Substitutions in a minibinder against Glr2111

The target was the Glr2111 protein from Cyanophyceae: MKISLDQVAPVPVTHDPRLNKRVLVKDADARSNLKMLNHARMEPGESFRAHSHASMEEVFYFLEGQGEFCLGDQYLTVSAGDCVLVSAGTAQSCCNTGTRPLVFLAFGVAL

The starting minibinder was: SEDEEAERLVKRLVKEFEEIAERKGSVEDFEELERKALKAVKKEKSADRRVRLGRLLIRISFALGELAGLFGDENAHF

In silico complex, binder last:
Amino acid sequence: MKISLDQVAPVPVTHDPRLNKRVLVKDADARSNLKMLNHARMEPGESFRAHSHASMEEVFYFLEGQGEFCLGDQYLTVSAGDCVLVSAGTAQSCCNTGTRPLVFLAFGVAL
Amino acid sequence: SEDEEAERLVKRLVKEFEEIAERKGSVEDFEELERKALKAVKKEKSADRRVRLGRLLIRISFALGELAGLFGDENAHF
């Protein structure tokens, strides 16, 4: 299957409905433990509620912008080309600390 | 100066977070601080102060996430 970003309408993020995402790959589309692949955009100053997943790994790949990503108790500066692996059970949050949109892919794999 | 005022604001907001956290404040306390911090970061011209305000917003997001029970919530993904 092929999905183009411009064909997908944004939807609210469940845990933080002030934010939007575009769902590119859903759980039902995959035969593997892939749970989702989403595209997201955060405006300057936006952050998401911190959370963790007991039985899923989540990967962020940053496409544009600059932000601060909190991985457990570590702060990481993130920008285009950076990849963050969030292991199951590790807390995560992020804030767009730049002046341009922070754009990333996020995908999750169930354990 | 404008720089000194901005520096005092960042320090005051961080201190407010610490005070709210120390007294185990409410969701409403943290949400009010979140609004103040967001307003400050949108106006901030210094990259260093934007990072410090962003980290404060993350700390607030951790407090709110804990109070909302989001740690271990499989539905809380992007």

Every structure described here, and every gain, loss or tie, was estimated by computation rather than measured.

Gly65Val was predicted to render the binder far less potent than the incumbent, the best design so far and at this point the starting sequence. Gly65, in the binder's third helix, only grazed target Arg49 and Ala50, as did the valine. Nearby, however, binder Ser61 lost its hydrogen bond to target Ser47, and binder Leu64 left target Arg49. The branched side chain probably kept the helix from settling closely.

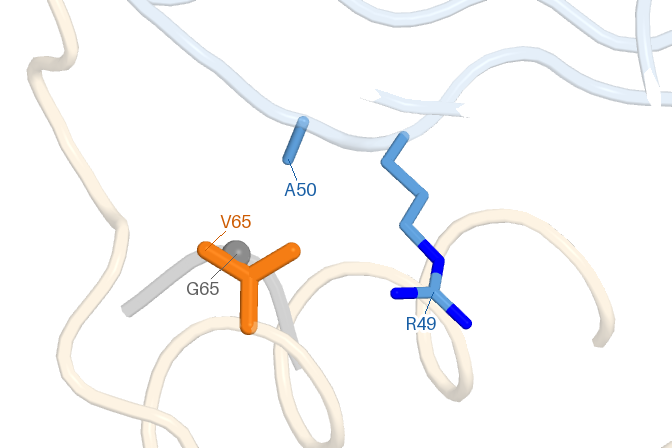
Gly65Val beside target Arg49 and Ala50, with the old residue in gray, the new in orange and target residues in blue. Here and below, any dashes link polar atoms that lie close in one sampled model; the description keeps to bonds found in a majority of the models.

Gly65Asp, compared with the incumbent, produced much looser predicted binding. The aspartate formed no salt bridge with target Arg49. Binder Ser61 again lost target Ser47, while binder Leu38 and Leu57 lost their packing on target Gly45 and Cys95. Since a greasy and a charged replacement fared alike, the likely problem was lack of room.

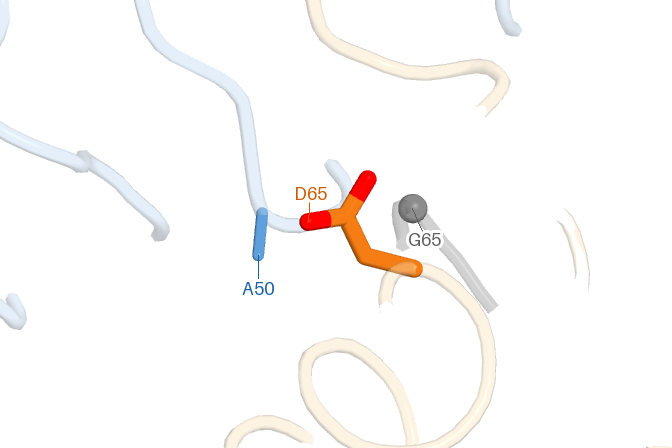
Gly65Asp beside target Ala50.

Once Lys42Arg was made, the modelled interaction was strengthened, and this mutant became the incumbent. In the binder's second helix, lysine had hardly reached target Pro44, whereas arginine hydrogen-bonded to that loop residue's backbone. Its long reach and guanidinium group suit an exposed carbonyl, which may have helped. Binder Glu74 also gained packing on target Ala54.

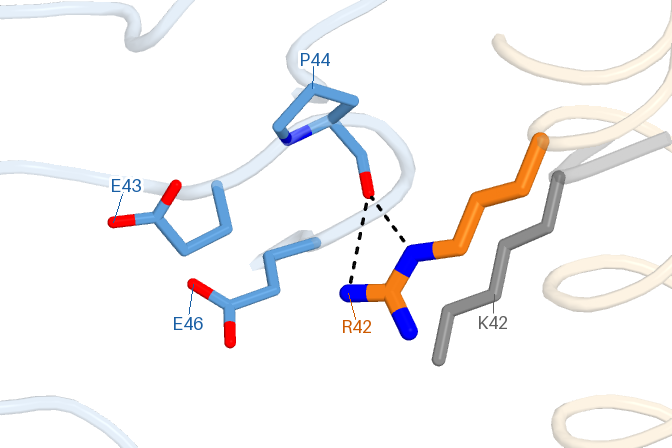
Lys42Arg with target Glu43, Pro44 and Glu46.

Glu34Ser+Val41Ile was predicted to make the binder more potent than the incumbent, and both substitutions were carried forward. Both lay in the second helix. Ser34 gave up a salt bridge with target Arg18, while the larger Ile41 packed on target Gly45 and Thr97, where valine had only brushed Gly45. Better packing plausibly outweighed the lost charge pair, although neither substitution was tested alone.

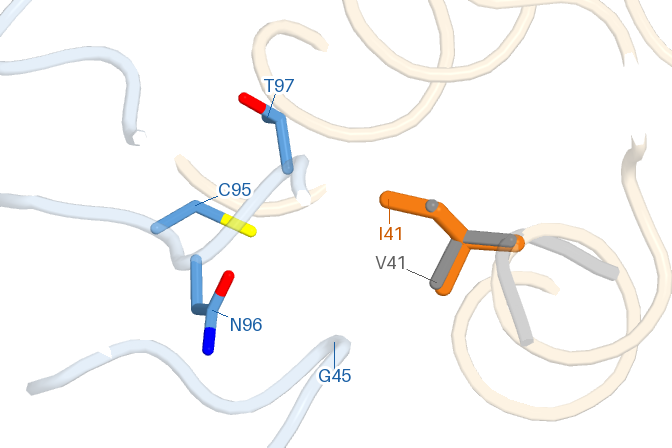
Val41Ile with target Gly45, Cys95, Asn96 and Thr97.

Phe62Ser+Phe71Pro gave far looser computed binding than the incumbent. Phe62, in the third helix, had covered target Ala50, Cys70, Ala91 and Ser93. Phe71, in the binder's C-terminal loop, had rested on target Ala50, His51 and Ala91. Serine and proline kept almost none of this, and neighboring backbone hydrogen bonds to the target disappeared. The rings appeared to share a largely nonpolar patch that small residues could not fill.

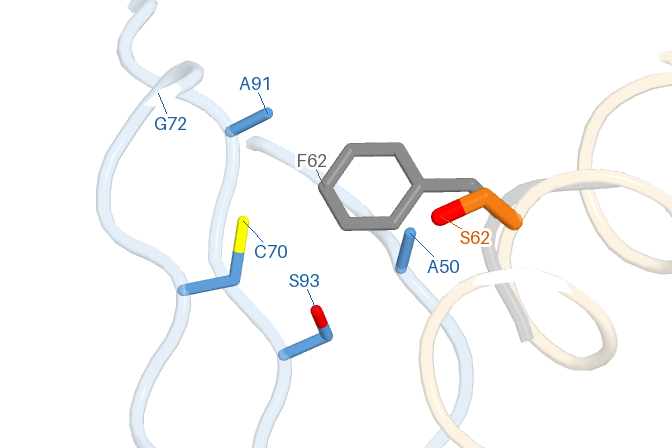
Phe62Ser with target Ala50, Cys70, Ala91 and Ser93.

With Val10Leu+Glu18Asp in place, the predicted interaction was preserved, and the incumbent was kept. Both positions lay in the binder's first helix and made no lasting contact with the target before or after these conservative changes.

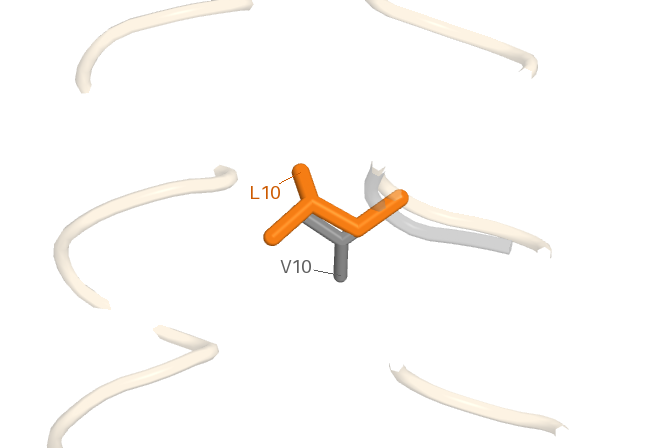
Val10Leu, with no target residue near enough to be drawn.

Leu38Lys left the binder about as potent as the incumbent in the predictions and was not adopted. Lysine packed on target Gly45 from the second helix as leucine had, presumably through its aliphatic stem, although binder Ile41 lost its own contact with that glycine.

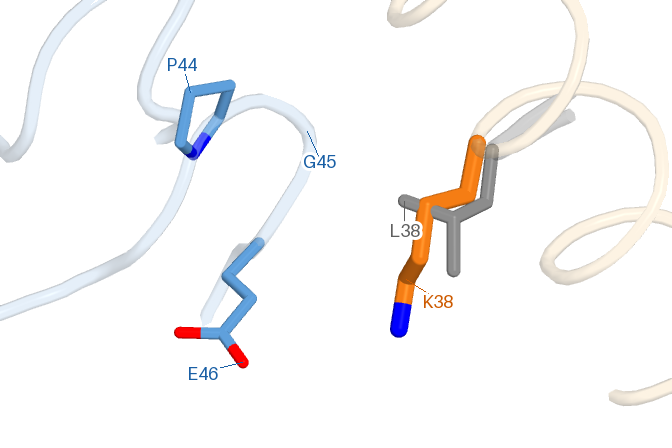
Leu38Lys with target Pro44, Gly45 and Glu46.

Gly54Tyr+Arg55Ile+Ile58Gln, set against the incumbent, produced much looser predicted binding. The mutant could not be placed reliably on the target, so only the old contacts were informative. In the third helix, Gly54 had sat near target Cys95 and Thr97, and Arg55 had formed a salt bridge with target Glu68 while lying on Tyr75. Ile58 had packed on the target's strands at Glu68, Cys70, Tyr75, Cys94 and Cys95. Added bulk, lost charge and buried polarity could each have contributed.

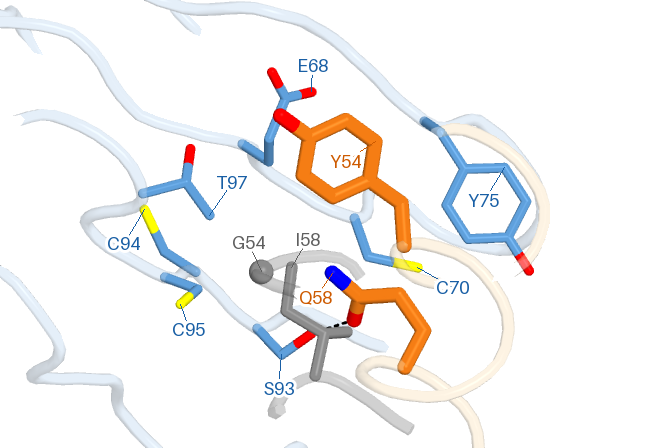
Ile58Gln and Gly54Tyr with target Glu68, Cys70, Tyr75, Cys95 and Thr97.

Once Arg55Ala+Asp73Thr was introduced, the modelled interaction was undermined. Ala55 lost the salt bridge to target Glu68 and scarcely reached Tyr75. In the binder's loop, Thr73 kept the main-chain hydrogen bonds to target Ser52 and His53, but the adjacent Glu74 lost its hold on target His53, Ala54 and Ser55. Either disturbance might have accounted for the decline.

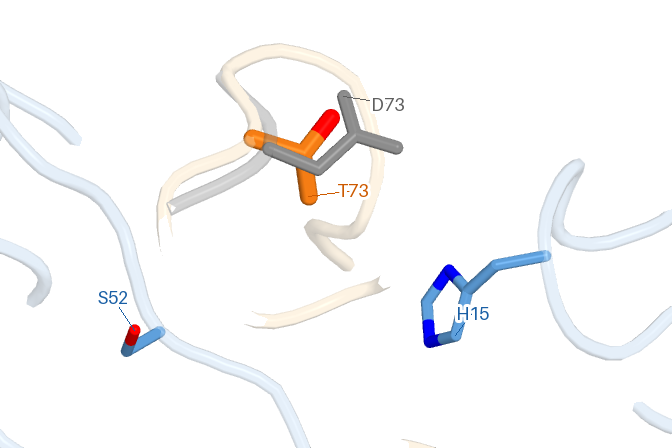
Asp73Thr with target His15 and Ser52.

Glu31Ser+Arg42Gln+Ile58Val was expected to render the binder less potent than the incumbent. Gln42 still hydrogen-bonded to the backbone of target Pro44. Ser31, in the second helix, abandoned a salt bridge with target Arg49, and the shorter Val58 no longer packed on target Glu68 or Cys95. These losses were the likelier causes, though they could not be separated.

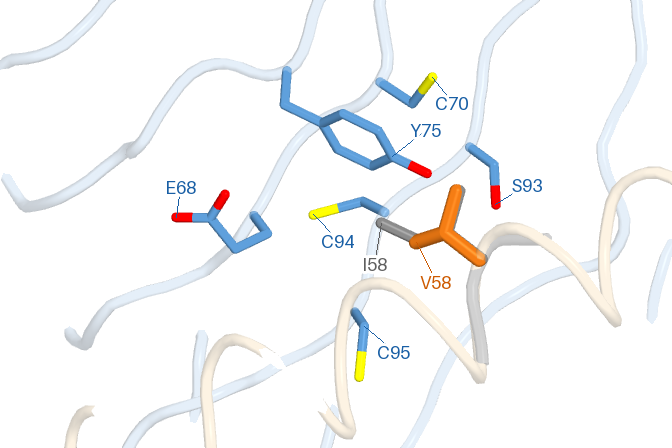
Ile58Val with target Glu68, Cys70, Tyr75, Cys94 and Cys95.

Leu64Ile+Leu70Ala yielded looser computed binding than the incumbent. Ile64 still packed on target Arg49 from the third helix. In the loop, Leu70 had lain against target His15, Arg49 and His51 and paired its backbone with Ser52, whereas alanine made only glancing contact. A sizeable nonpolar side chain probably helped to seat this loop.

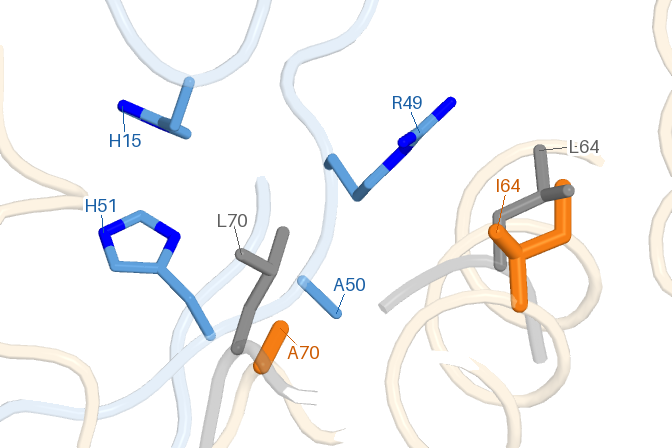
Leu70Ala and Leu64Ile with target His15, Arg49, Ala50 and His51.

After Arg59Lys, the predicted interaction remained much as it was, and the incumbent stayed. Both residues were positively charged and merely skimmed target Tyr75 from the third helix, so little seemed to be at stake.

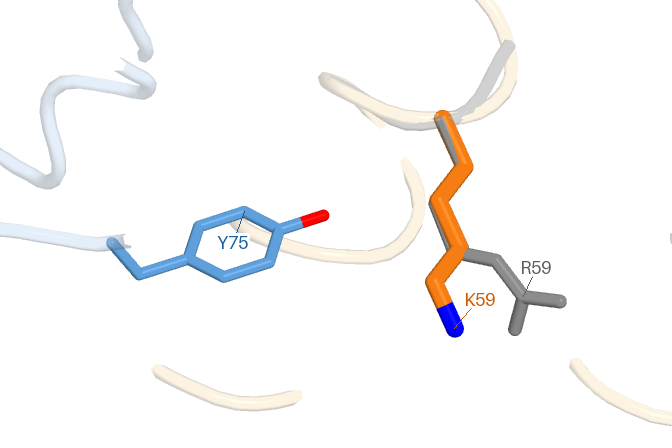
Arg59Lys beside target Tyr75.

Arg50Ile+Arg55Tyr+Ser61Asp was predicted to leave the binder far less potent than the incumbent. No dependable binding arrangement emerged. All were third-helix positions: Arg50 had hydrogen-bonded to the backbone of target Thr97, Arg55 had paired with target Glu68, and Ser61 had nestled against the target loop from Ser47 to Ala50. A carboxylate in that close-fitting site may have been costly, but so might the loss of the arginines.

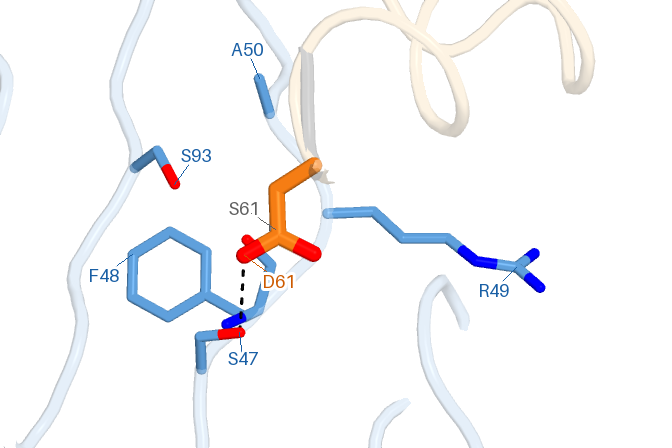
Ser61Asp with target Ser47, Phe48, Arg49, Ala50 and Ser93.

Phe71Glu, compared with the incumbent, produced looser modelled binding. The glutamate touched target Ala54 in place of Ala50, His51 and Ala91, and binder Leu70 slipped off target His15, Arg49 and His51. This single substitution suggested that the ring both covered nonpolar surface and positioned its neighbor.

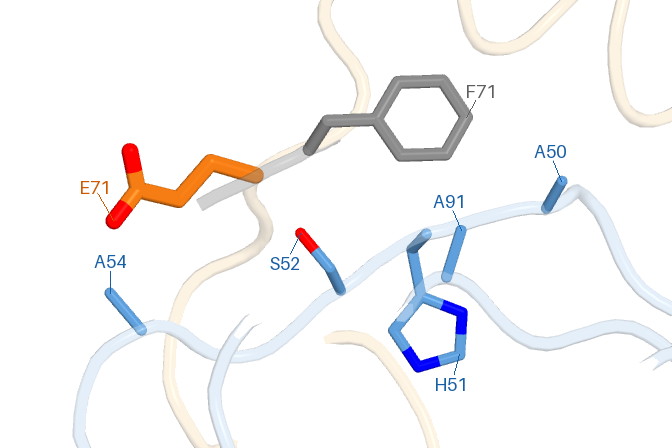
Phe71Glu with target Ala50, His51, Ala54 and Ala91.

Once Arg55Trp+Ala68Gln+Phe78Ile was made, the predicted interaction was preserved, so the incumbent was retained. Trp55 hydrogen-bonded to target Glu68 and packed on Tyr75, covering much the same ground as arginine. Gln68, at the end of the binder's third helix, added a hydrogen bond to target Arg49. At the C-terminus, Ile78 kept target Val13, Phe48 and Phe104 but lost Ala40 and Phe60, along with a main-chain hydrogen bond to Lys21. Gains and losses may have cancelled.

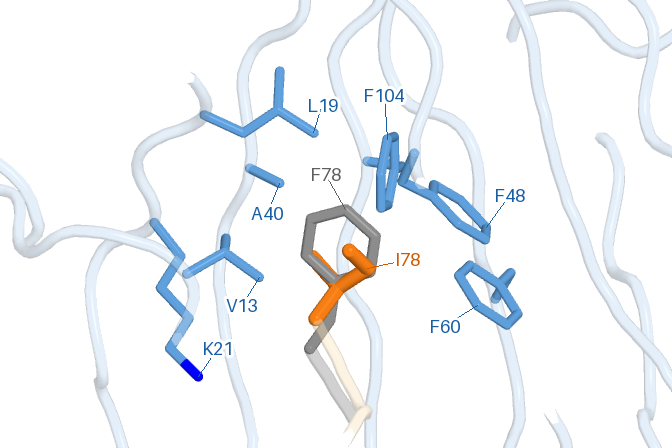
Phe78Ile with target Val13, Lys21, Ala40, Phe48, Phe60 and Phe104.

Glu32Ala+Leu57Ala+Ser61Thr was predicted to render the binder more potent, and it replaced the incumbent. Position 32, in the second helix, had no steady target contact either way, and Ala57 packed on target Cys95 from the third helix as leucine had. Thr61 traded hydrogen bonds with target Ser47 and Phe48 for one with Ser93, kept the backbone pairing with Ala50, and extended its packing to Phe48 and Ala50. Threonine's extra methyl group may have improved the fit, but the gain belonged to the combination.

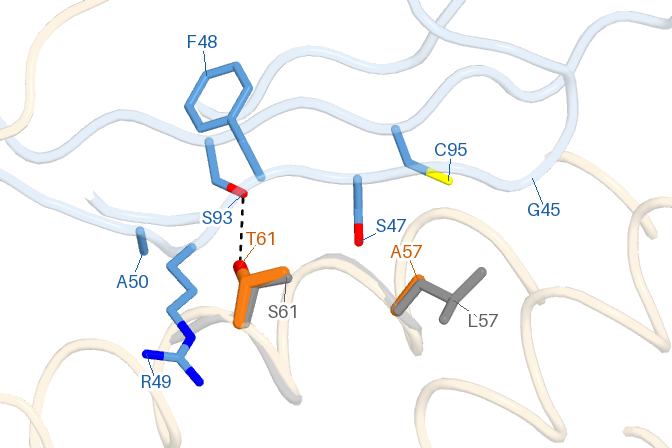
Ser61Thr and Leu57Ala with target Phe48, Arg49, Ala50, Ser93 and Cys95.

Arg42Lys, against this incumbent, gave about equivalent predicted binding and was not kept. Lysine lost both the hydrogen bond and the packing with target Pro44. The contacts did not explain the tie, and arginine's earlier advantage apparently depended on the surrounding sequence.

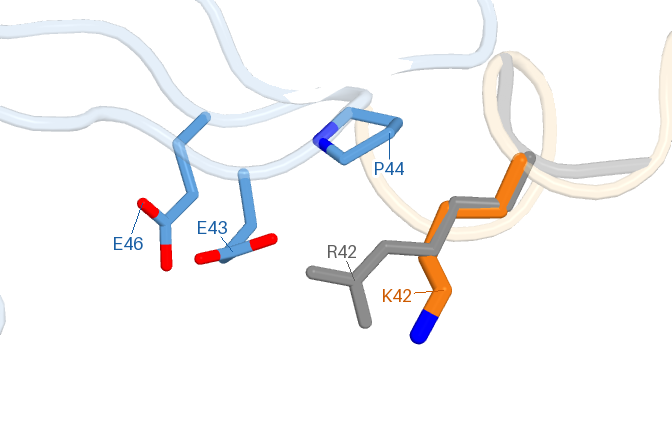
Arg42Lys with target Glu43, Pro44 and Glu46.

With Ile41Lys+Phe78Tyr, the modelled interaction was severely undermined. Lys41 packed on target Thr97 instead of Gly45, and binder Arg42 and Leu38 lost target Pro44 and Glu46, respectively. Tyr78 stayed in the pocket and also reached target Lys21 and Met42, but lost a main-chain hydrogen bond to Glu58. A disturbed second helix or a hydroxyl in greasy surroundings could have been responsible.

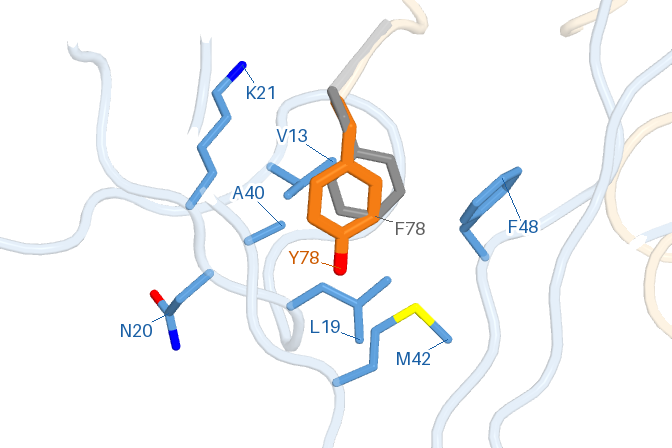
Phe78Tyr with target Val13, Leu19, Lys21, Ala40, Met42 and Phe48.

The best design carried Glu32Ala+Glu34Ser+Val41Ile+Lys42Arg+Leu57Ala+Ser61Thr. Its complex was modelled with confidence, and it was predicted to bind far better than the starting design: SEDEEAERLVKRLVKEFEEIAERKGSVEDFEALSRKALKAIRKEKSADRRVRLGRLAIRITFALGELAGLFGDENAHF

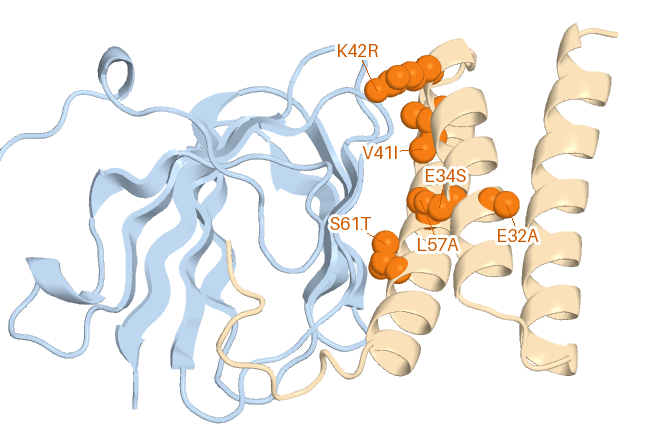
The final complex, with the target in pale blue, the binder in pale orange and side chains that differ from the start as orange spheres.

The predictions favored a binder whose third helix lay close to the target, with isoleucine at 58 on the strands around target Cys70 and Cys95, phenylalanine at 62 by target Ala50 and Ala91, a small hydroxyl-bearing residue at 61 and glycine at 65. At binder position 55 they favored a long side chain able to bond with target Glu68 and cover Tyr75. In the binder's loop, Leu70 and Phe71 supplied nonpolar packing, positions 70, 72 and 73 bonded through their backbone to target Ser52, and Phe78 occupied the pocket lined by target Val13, Phe48 and Phe104. The second helix did best with Ile41 against target Gly45 and with Glu31 still paired to target Arg49, while arginine at 42 helped only in one setting.

The predictions disfavored valine or aspartate at binder position 65 and glutamate at 71. On the less certain evidence of combined substitutions, they also disfavored shrinking 55, 58, 62 or 70, placing a charge at 41 or 61, and adding a hydroxyl at 78. Positions 10, 18, 38 and 59 tolerated the changes tried but offered no predicted gain.